The starting design is a 63-residue minibinder against the ribosome maturation factor RimM of Rhodopseudomonas palustris. Its two strands pair with the target through backbone hydrogen bonds, while its helix lies against aromatic and charged side chains. All structures and binding effects here are computed estimates that await experimental confirmation.

Target sequence: MPAGLICIARIGAPHGVRGAMRLWSFTAEPLAVMDYGPLATKDGARSFEIATARPAKDHLVVTLKGVATREEAERLNGLELYVPRDRLPPTEDGEYYHADLIGLPAITPAGEPLGRVLAIHNFGAGDIIEIAPPQGATLLLPFTNAVVPTVDLTAGHVVIELPTEIEGDTPNHPEA

Starting design: GYRREAVDVRFTFRGRPYVMRQPYEYETDYGPEESRREGREYALMLARRYAAAHLAELRARAQ

Predicted starting complex, target first:
Amino acid sequence: MPAGLICIARIGAPHGVRGAMRLWSFTAEPLAVMDYGPLATKDGARSFEIATARPAKDHLVVTLKGVATREEAERLNGLELYVPRDRLPPTEDGEYYHADLIGLPAITPAGEPLGRVLAIHNFGAGDIIEIAPPQGATLLLPFTNAVVPTVDLTAGHVVIELPTEIEGDTPNHPEA
Amino acid sequence: GYRREAVDVRFTFRGRPYVMRQPYEYETDYGPEESRREGREYALMLARRYAAAHLAELRARAQ
Repeated sequence: MPAGLICIARIGAPHGVRGAMRLWSFTAEPLAVMDYGPLATKDGARSFEIATARPAKDHLVVTLKGVATREEAERLNGLELYVPRDRLPPTEDGEYYHADLIGLPAITPAGEPLGRVLAIHNFGAGDIIEIAPPQGATLLLPFTNAVVPTVDLTAGHVVIELPTEIEGDTPNHPEA
Repeated sequence: GYRREAVDVRFTFRGRPYVMRQPYEYETDYGPEESRREGREYALMLARRYAAAHLAELRARAQ
């Protein structure tokens, strides 16, 4: 296991017939993945440069230099891409300090209570918000704009947007 | 269009339950089954990674 490498993206399915593919960026700003230089496989044996990228809802559609056909893109499907940690910028202070969020109520967009913010953790390429509901399991969620669309220090809450369907390793809701 | 789902990875530490919930989206128009499988696999990988990291942190603090 190479030390100091951070998994920053994963290649997804081909998009179209000219070698484009989905890319699941793990950075807080997804297009930032273009700024870190060549992206390597876990073992370092291969590296890739992104030629073009455009945002989609929770992924990018990219081309890689030297990958021009759907068949070539398909062979890369599922491949994880890494950069050395020293090419990543330091974690930025957000528009608010994480300490200012501790203890705030977490609510749904409809205003229903979910619990209180216990902590915000940084586990490499992204932050996790930890929420203690009044009862039940402690909830860990990605601290992204999609999951936490609102941080309102004046009103004194964070808004958490949860999906309506959930799958996991335990018995879950049916697929929709 | 797109649909939004999540995966849960659950663990316990000293009798307290935790759930790492990782949302994902998938396309409904172009290969929806493949897109959903990819999104779910990615989300599960992330959720497992984060759950393991948090559990390790909890264990370290307890020592």

The first binder strand follows the acidic target segment around E165 and E167, and the second pairs with target T138 and L140. The end of the helix covers target H121, F123 and I128. This design is the initial reference, and each mutant is made from, and compared with, the current reference.

The A6Q/R48S mutant is predicted to bind more weakly than the reference. Binder Q6 adds contact with target I166 but loses the backbone hydrogen bond to E165, while S48 only grazes the target. The binder shifts and its R21 leaves target I166, so the larger side chain may disturb the strand pairing.

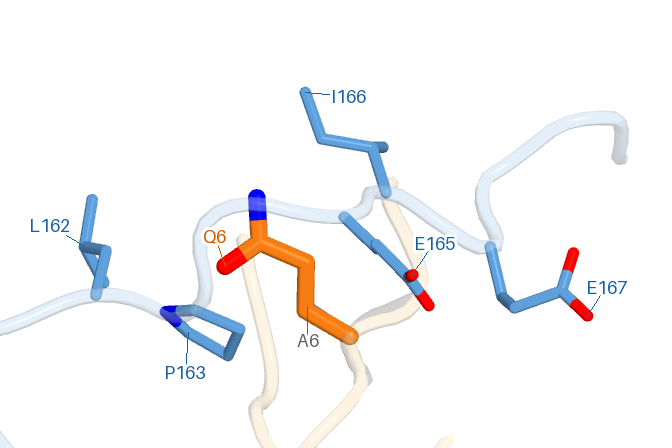
A6Q beside target P163 and E165–E167, with the old side chain gray, the new one orange and target residues blue. The close-ups each come from a single predicted structure, whose polar contacts are dashed; the discussion ignores those that don't recur across predictions.

In a word, the prediction for S35Y/E38Y is worse. Binder S35 and E38 engage target R22 through a hydrogen bond and a salt bridge, and E38 also contacts target A13. Neither tyrosine keeps a steady contact, which probably explains the decline.

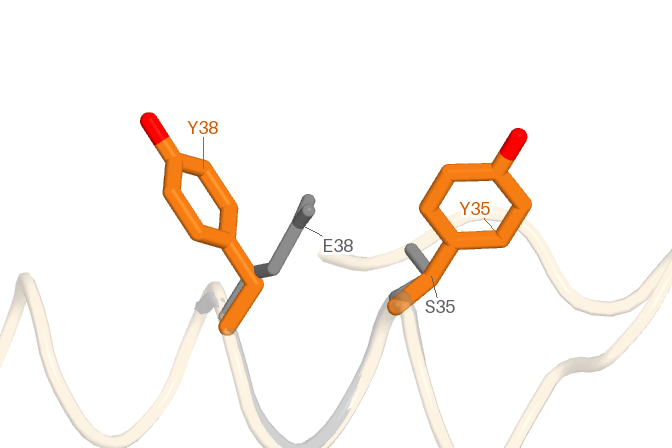
S35Y and E38Y, with no target residue near enough to draw.

For mutant V7Y/E25N, predicted binding is greatly diminished. In the reference, binder V7 brushes target E167, and E25 rests against target K57 and D58. The mutant cannot be placed reliably, so its contacts offer no explanation.

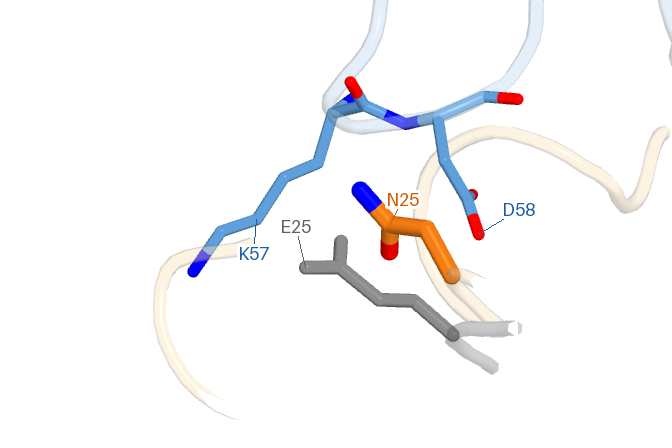
E25N overlaid on the reference pose, near target K57 and D58.

Relative to the reference, Q22M/E34Y/E41W is expected to bind less tightly. Binder M22 sits more fully against target P142 than the glutamine does, but positions 34 and 41 lack steady contacts before and after. The salt bridge from binder R4 to target E161 disappears, though the cause of the decline is unclear.

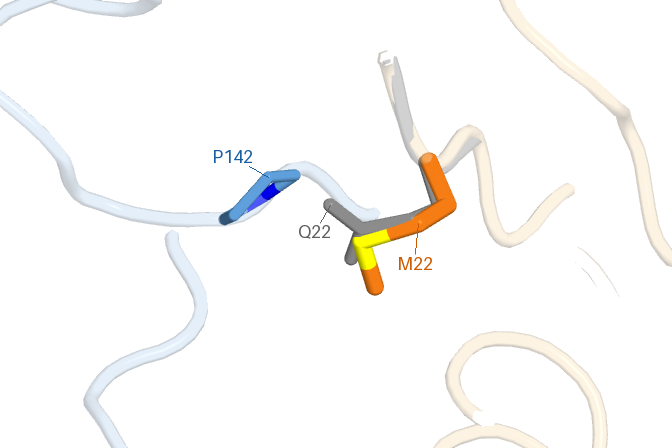
Q22M beside target P142.

The computed verdict on A53I/E57T is much worse. Binder I53 retains contact with target F123, but the short T57 loses the glutamate's hydrogen bond to target H121. The pose moves and binder R4 loses its salt bridge. Two β-branched residues may also suit the helix poorly.

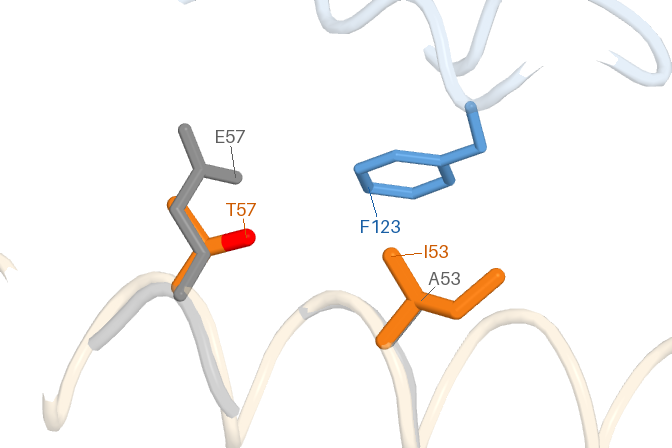
A53I and E57T near target F123.

With Y2K/R21F/E27D, modelled binding is diminished. Binder F21 keeps the backbone bond to target L140 and the packing against L141 and I166, but loses L139, and the binder shifts. Positions 2 and 27 make little contact in either form. The rigid ring may fit poorly among these aliphatic side chains.

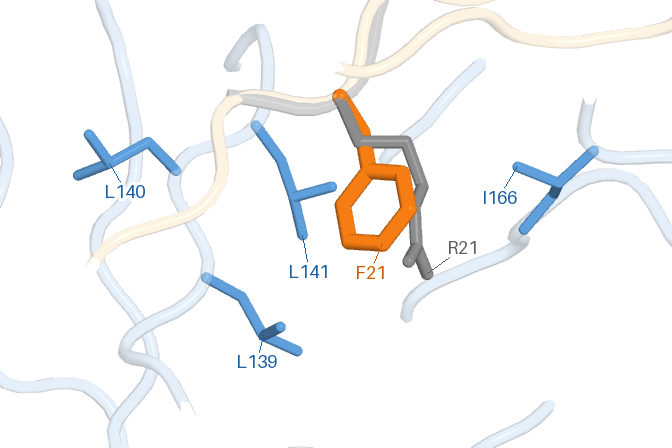
R21F among target L139, L140, L141 and I166.

The G39N/H54F mutant is predicted to bind more tightly and becomes the reference. Binder F54 keeps the histidine's contacts with target H121, F123 and L140 and adds E130, while position 39 has no steady partner before or after. A nonpolar ring plausibly suits this largely hydrophobic patch, although the two substitutions are not tested separately. The gain comes despite lost salt bridges at binder R3 and R4.

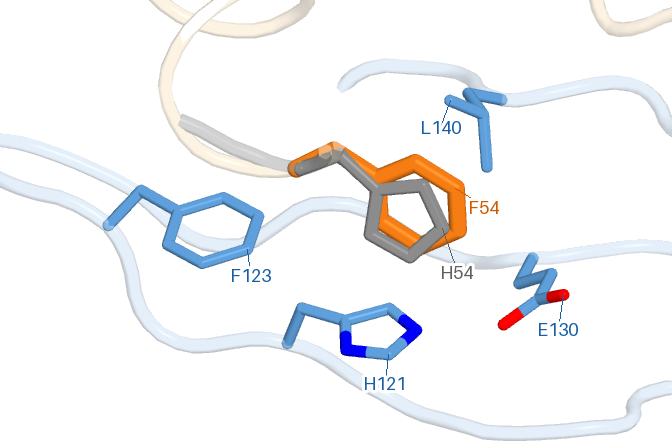
H54F against target H121, F123, E130 and L140.

In short, R10T/F54Y is computed to be far worse. Binder Y54 keeps the ring's contacts and adds a hydrogen bond to target E130, and T10 gains a backbone bond to target N172. These gains do not explain the result, though burying a hydroxyl group could carry a cost.

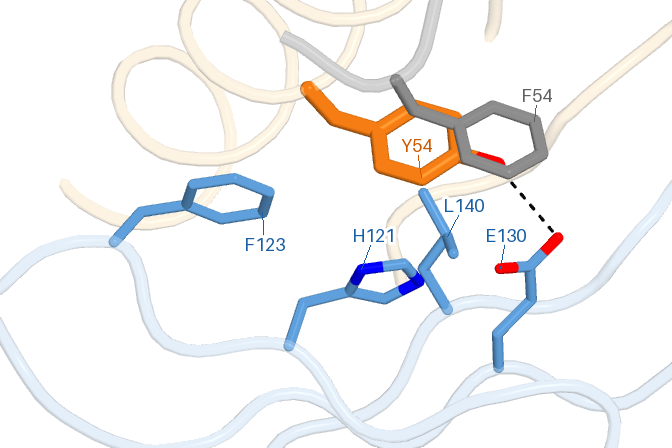
F54Y against target H121, F123, E130 and L140.

For mutant V9N/Y18N/E57L, expected binding falls sharply. In the reference, binder V9 skims target D169, Y18 lies against target T138, and E57 meets target F123. No dependable pose emerges for the mutant. Asparagine favors strands less than valine or tyrosine does, so the sheet may be destabilized.

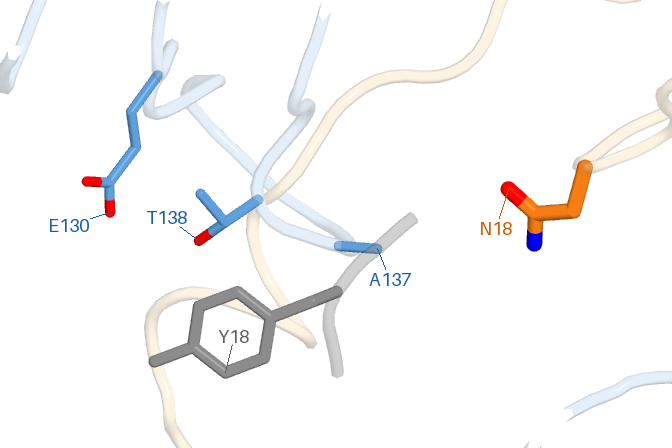
Y18N overlaid on the reference pose, near target E130, A137 and T138.

Against the reference, D8R/Y18K is predicted to bind far more weakly. Binder D8 makes only glancing contacts around target E167, whereas Y18 packs against target T138. The mutant's placement is again uncertain. Both this mutant and the previous one remove Y18, hinting that its ring matters.

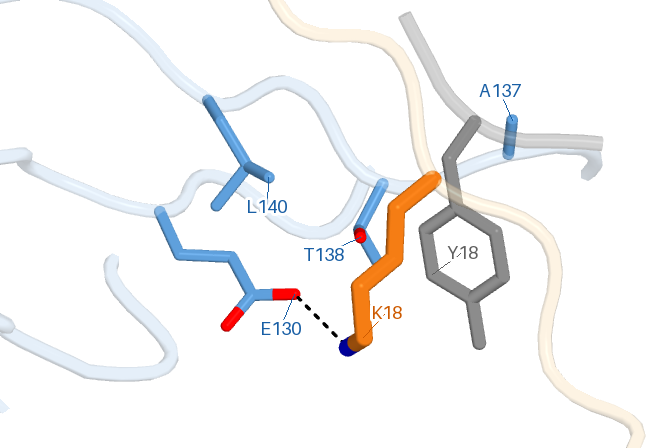
Y18K near target E130, A137, T138 and L140.

In a word, the prediction for E5R/R21I/E57K is better, and all three substitutions join G39N and H54F in the new reference. Binder R5 replaces a like-charge approach to target E167 with salt bridges to E165 and E167. Binder I21 keeps its backbone bond and trades target L139 for L162, placing an uncharged side chain among hydrophobic ones. Binder K57 adds a hydrogen bond and packing to target H121. Each change is chemically plausible, but none can be credited alone.

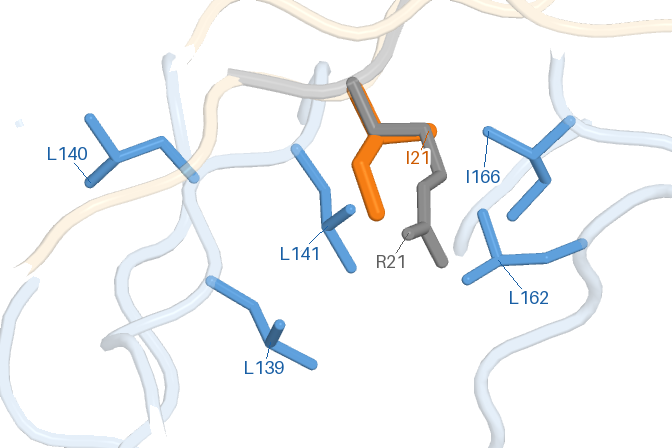
R21I among target L139–L141, L162 and I166.

With R48E/Y50E, computed binding is diminished. Binder R48 forms a salt bridge with target D169 in the current reference, and E48 loses it. Binder E50 still touches target F123 and I128, but brings a charge to a nonpolar surface. Either mismatch could contribute, as could the reduced packing of binder M20.

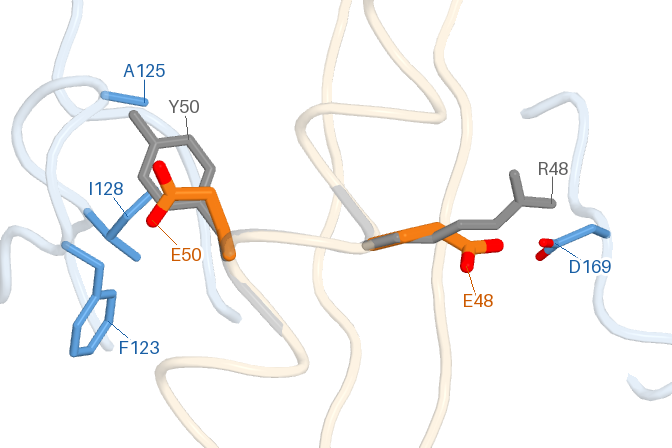
R48E and Y50E with target F123, A125, I128 and D169.

The R4I/E38D mutant is expected to bind more weakly than the reference. Binder I4 loses both the salt bridge to target E161 and the contact with P163. Binder D38 keeps its charge yet no longer pairs with target R22, presumably because aspartate is one carbon shorter.

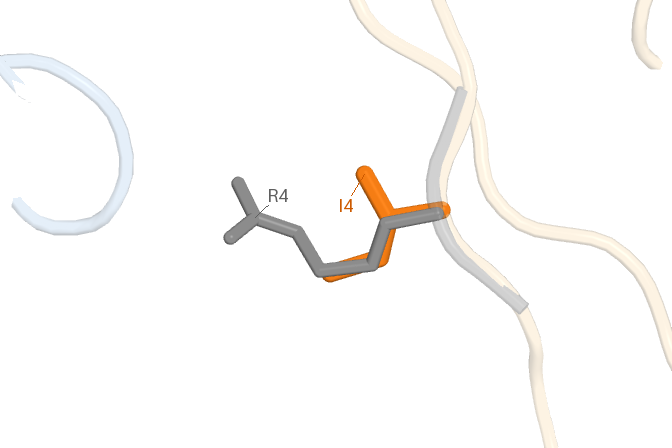
R4I, with no target residue near enough to draw.

The modelled verdict on R5H/A6N/Y50F is worse. Binder H5 hydrogen-bonds to target E167 but forms neither of the arginine's salt bridges. Binder N6 adds a bond to the target P163 backbone, and F50 reaches target G126, but binder D8 loses its backbone pairing with target E167 and D169. The losses along the first strand may outweigh these additions.

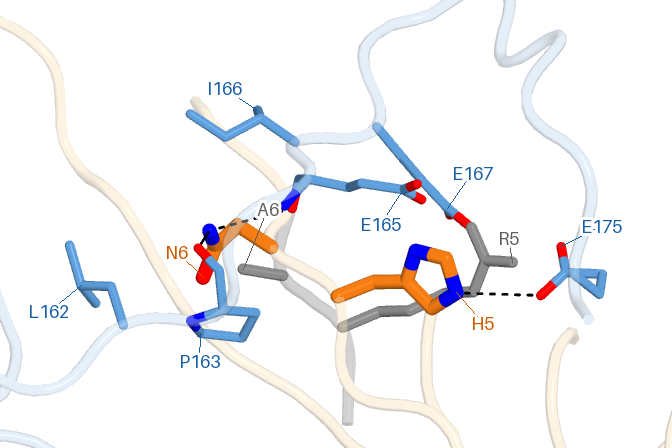
R5H and A6N beside target P163 and E165–E167.

For mutant D8R/V19F/Y50V, predicted binding is roughly preserved, and the reference stays unchanged. Binder R8 and F19 retain their backbone hydrogen bonds, and V50 still meets target F123 and I128, although positions 8, 20 and 21 lose some packing. Backbone pairing may account for this tolerance. The result also points toward Y18K as the likelier problem in D8R/Y18K, although the backgrounds differ.

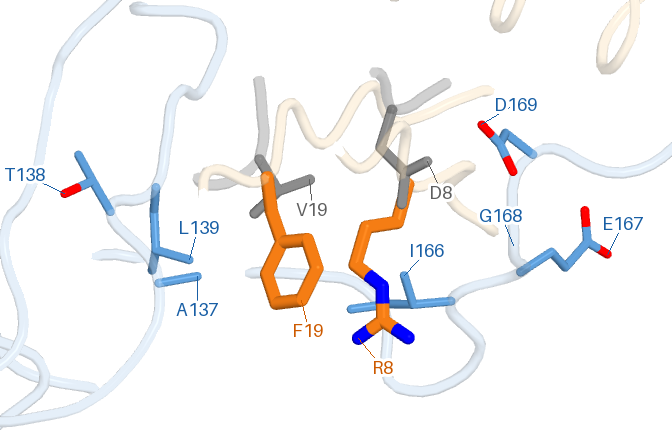
D8R and V19F with target A137–L139 and I166–D169.

Compared with the reference, F11Y/Y50F is predicted to bind less tightly. Binder Y11 stays on target L140, and F50 keeps target F123 and I128 while adding A125. The contacts give no clear explanation, though a hydroxyl group beside the leucine may be unfavorable.

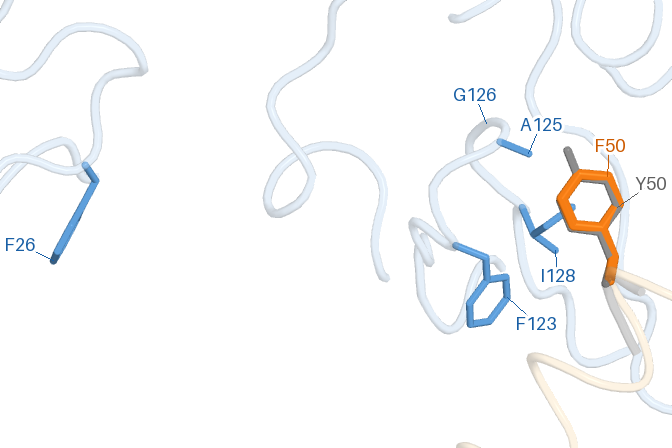
Y50F near target F26, F123, A125, G126 and I128.

The best design carries E5R, R21I, G39N, H54F and E57K. It is predicted to bind far better than the starting design, with a confidently modelled interface.

Final design: GYRRRAVDVRFTFRGRPYVMIQPYEYETDYGPEESRRENREYALMLARRYAAAFLAKLRARAQ

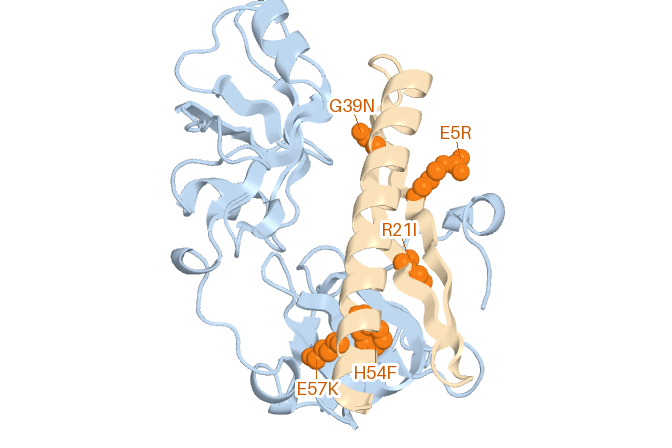
The final complex, with the target pale blue, the binder pale orange and the substituted side chains as orange spheres.

The predictions favor a binder that pairs its backbone with two target segments, using positions 6 and 8 along target E165–D169 and positions 17, 19 and 21 along target T138–L140. The favored strands carry a small residue at 6, tyrosine at 18, and nonpolar side chains at 11, 20, 21 and 23. On the helix, binder F54 and an uncharged residue at 50 cover the patch around target F123, while the long, polar K57 reaches target H121.

Around this core, the predictions favor complementary charges: binder arginines at 3, 4, 5, 36, 40 and 48 facing the acidic target stretch from E161 to D169, and glutamate at 38 facing target R22. They disfavor removing or shortening these charged side chains where tested, enlarging position 6, replacing Y18, placing a ring at 21, adding hydroxyl groups to F11 or F54, and putting β-branched residues at both 53 and 57. Because every mutant combines substitutions, these single-position preferences remain inferences.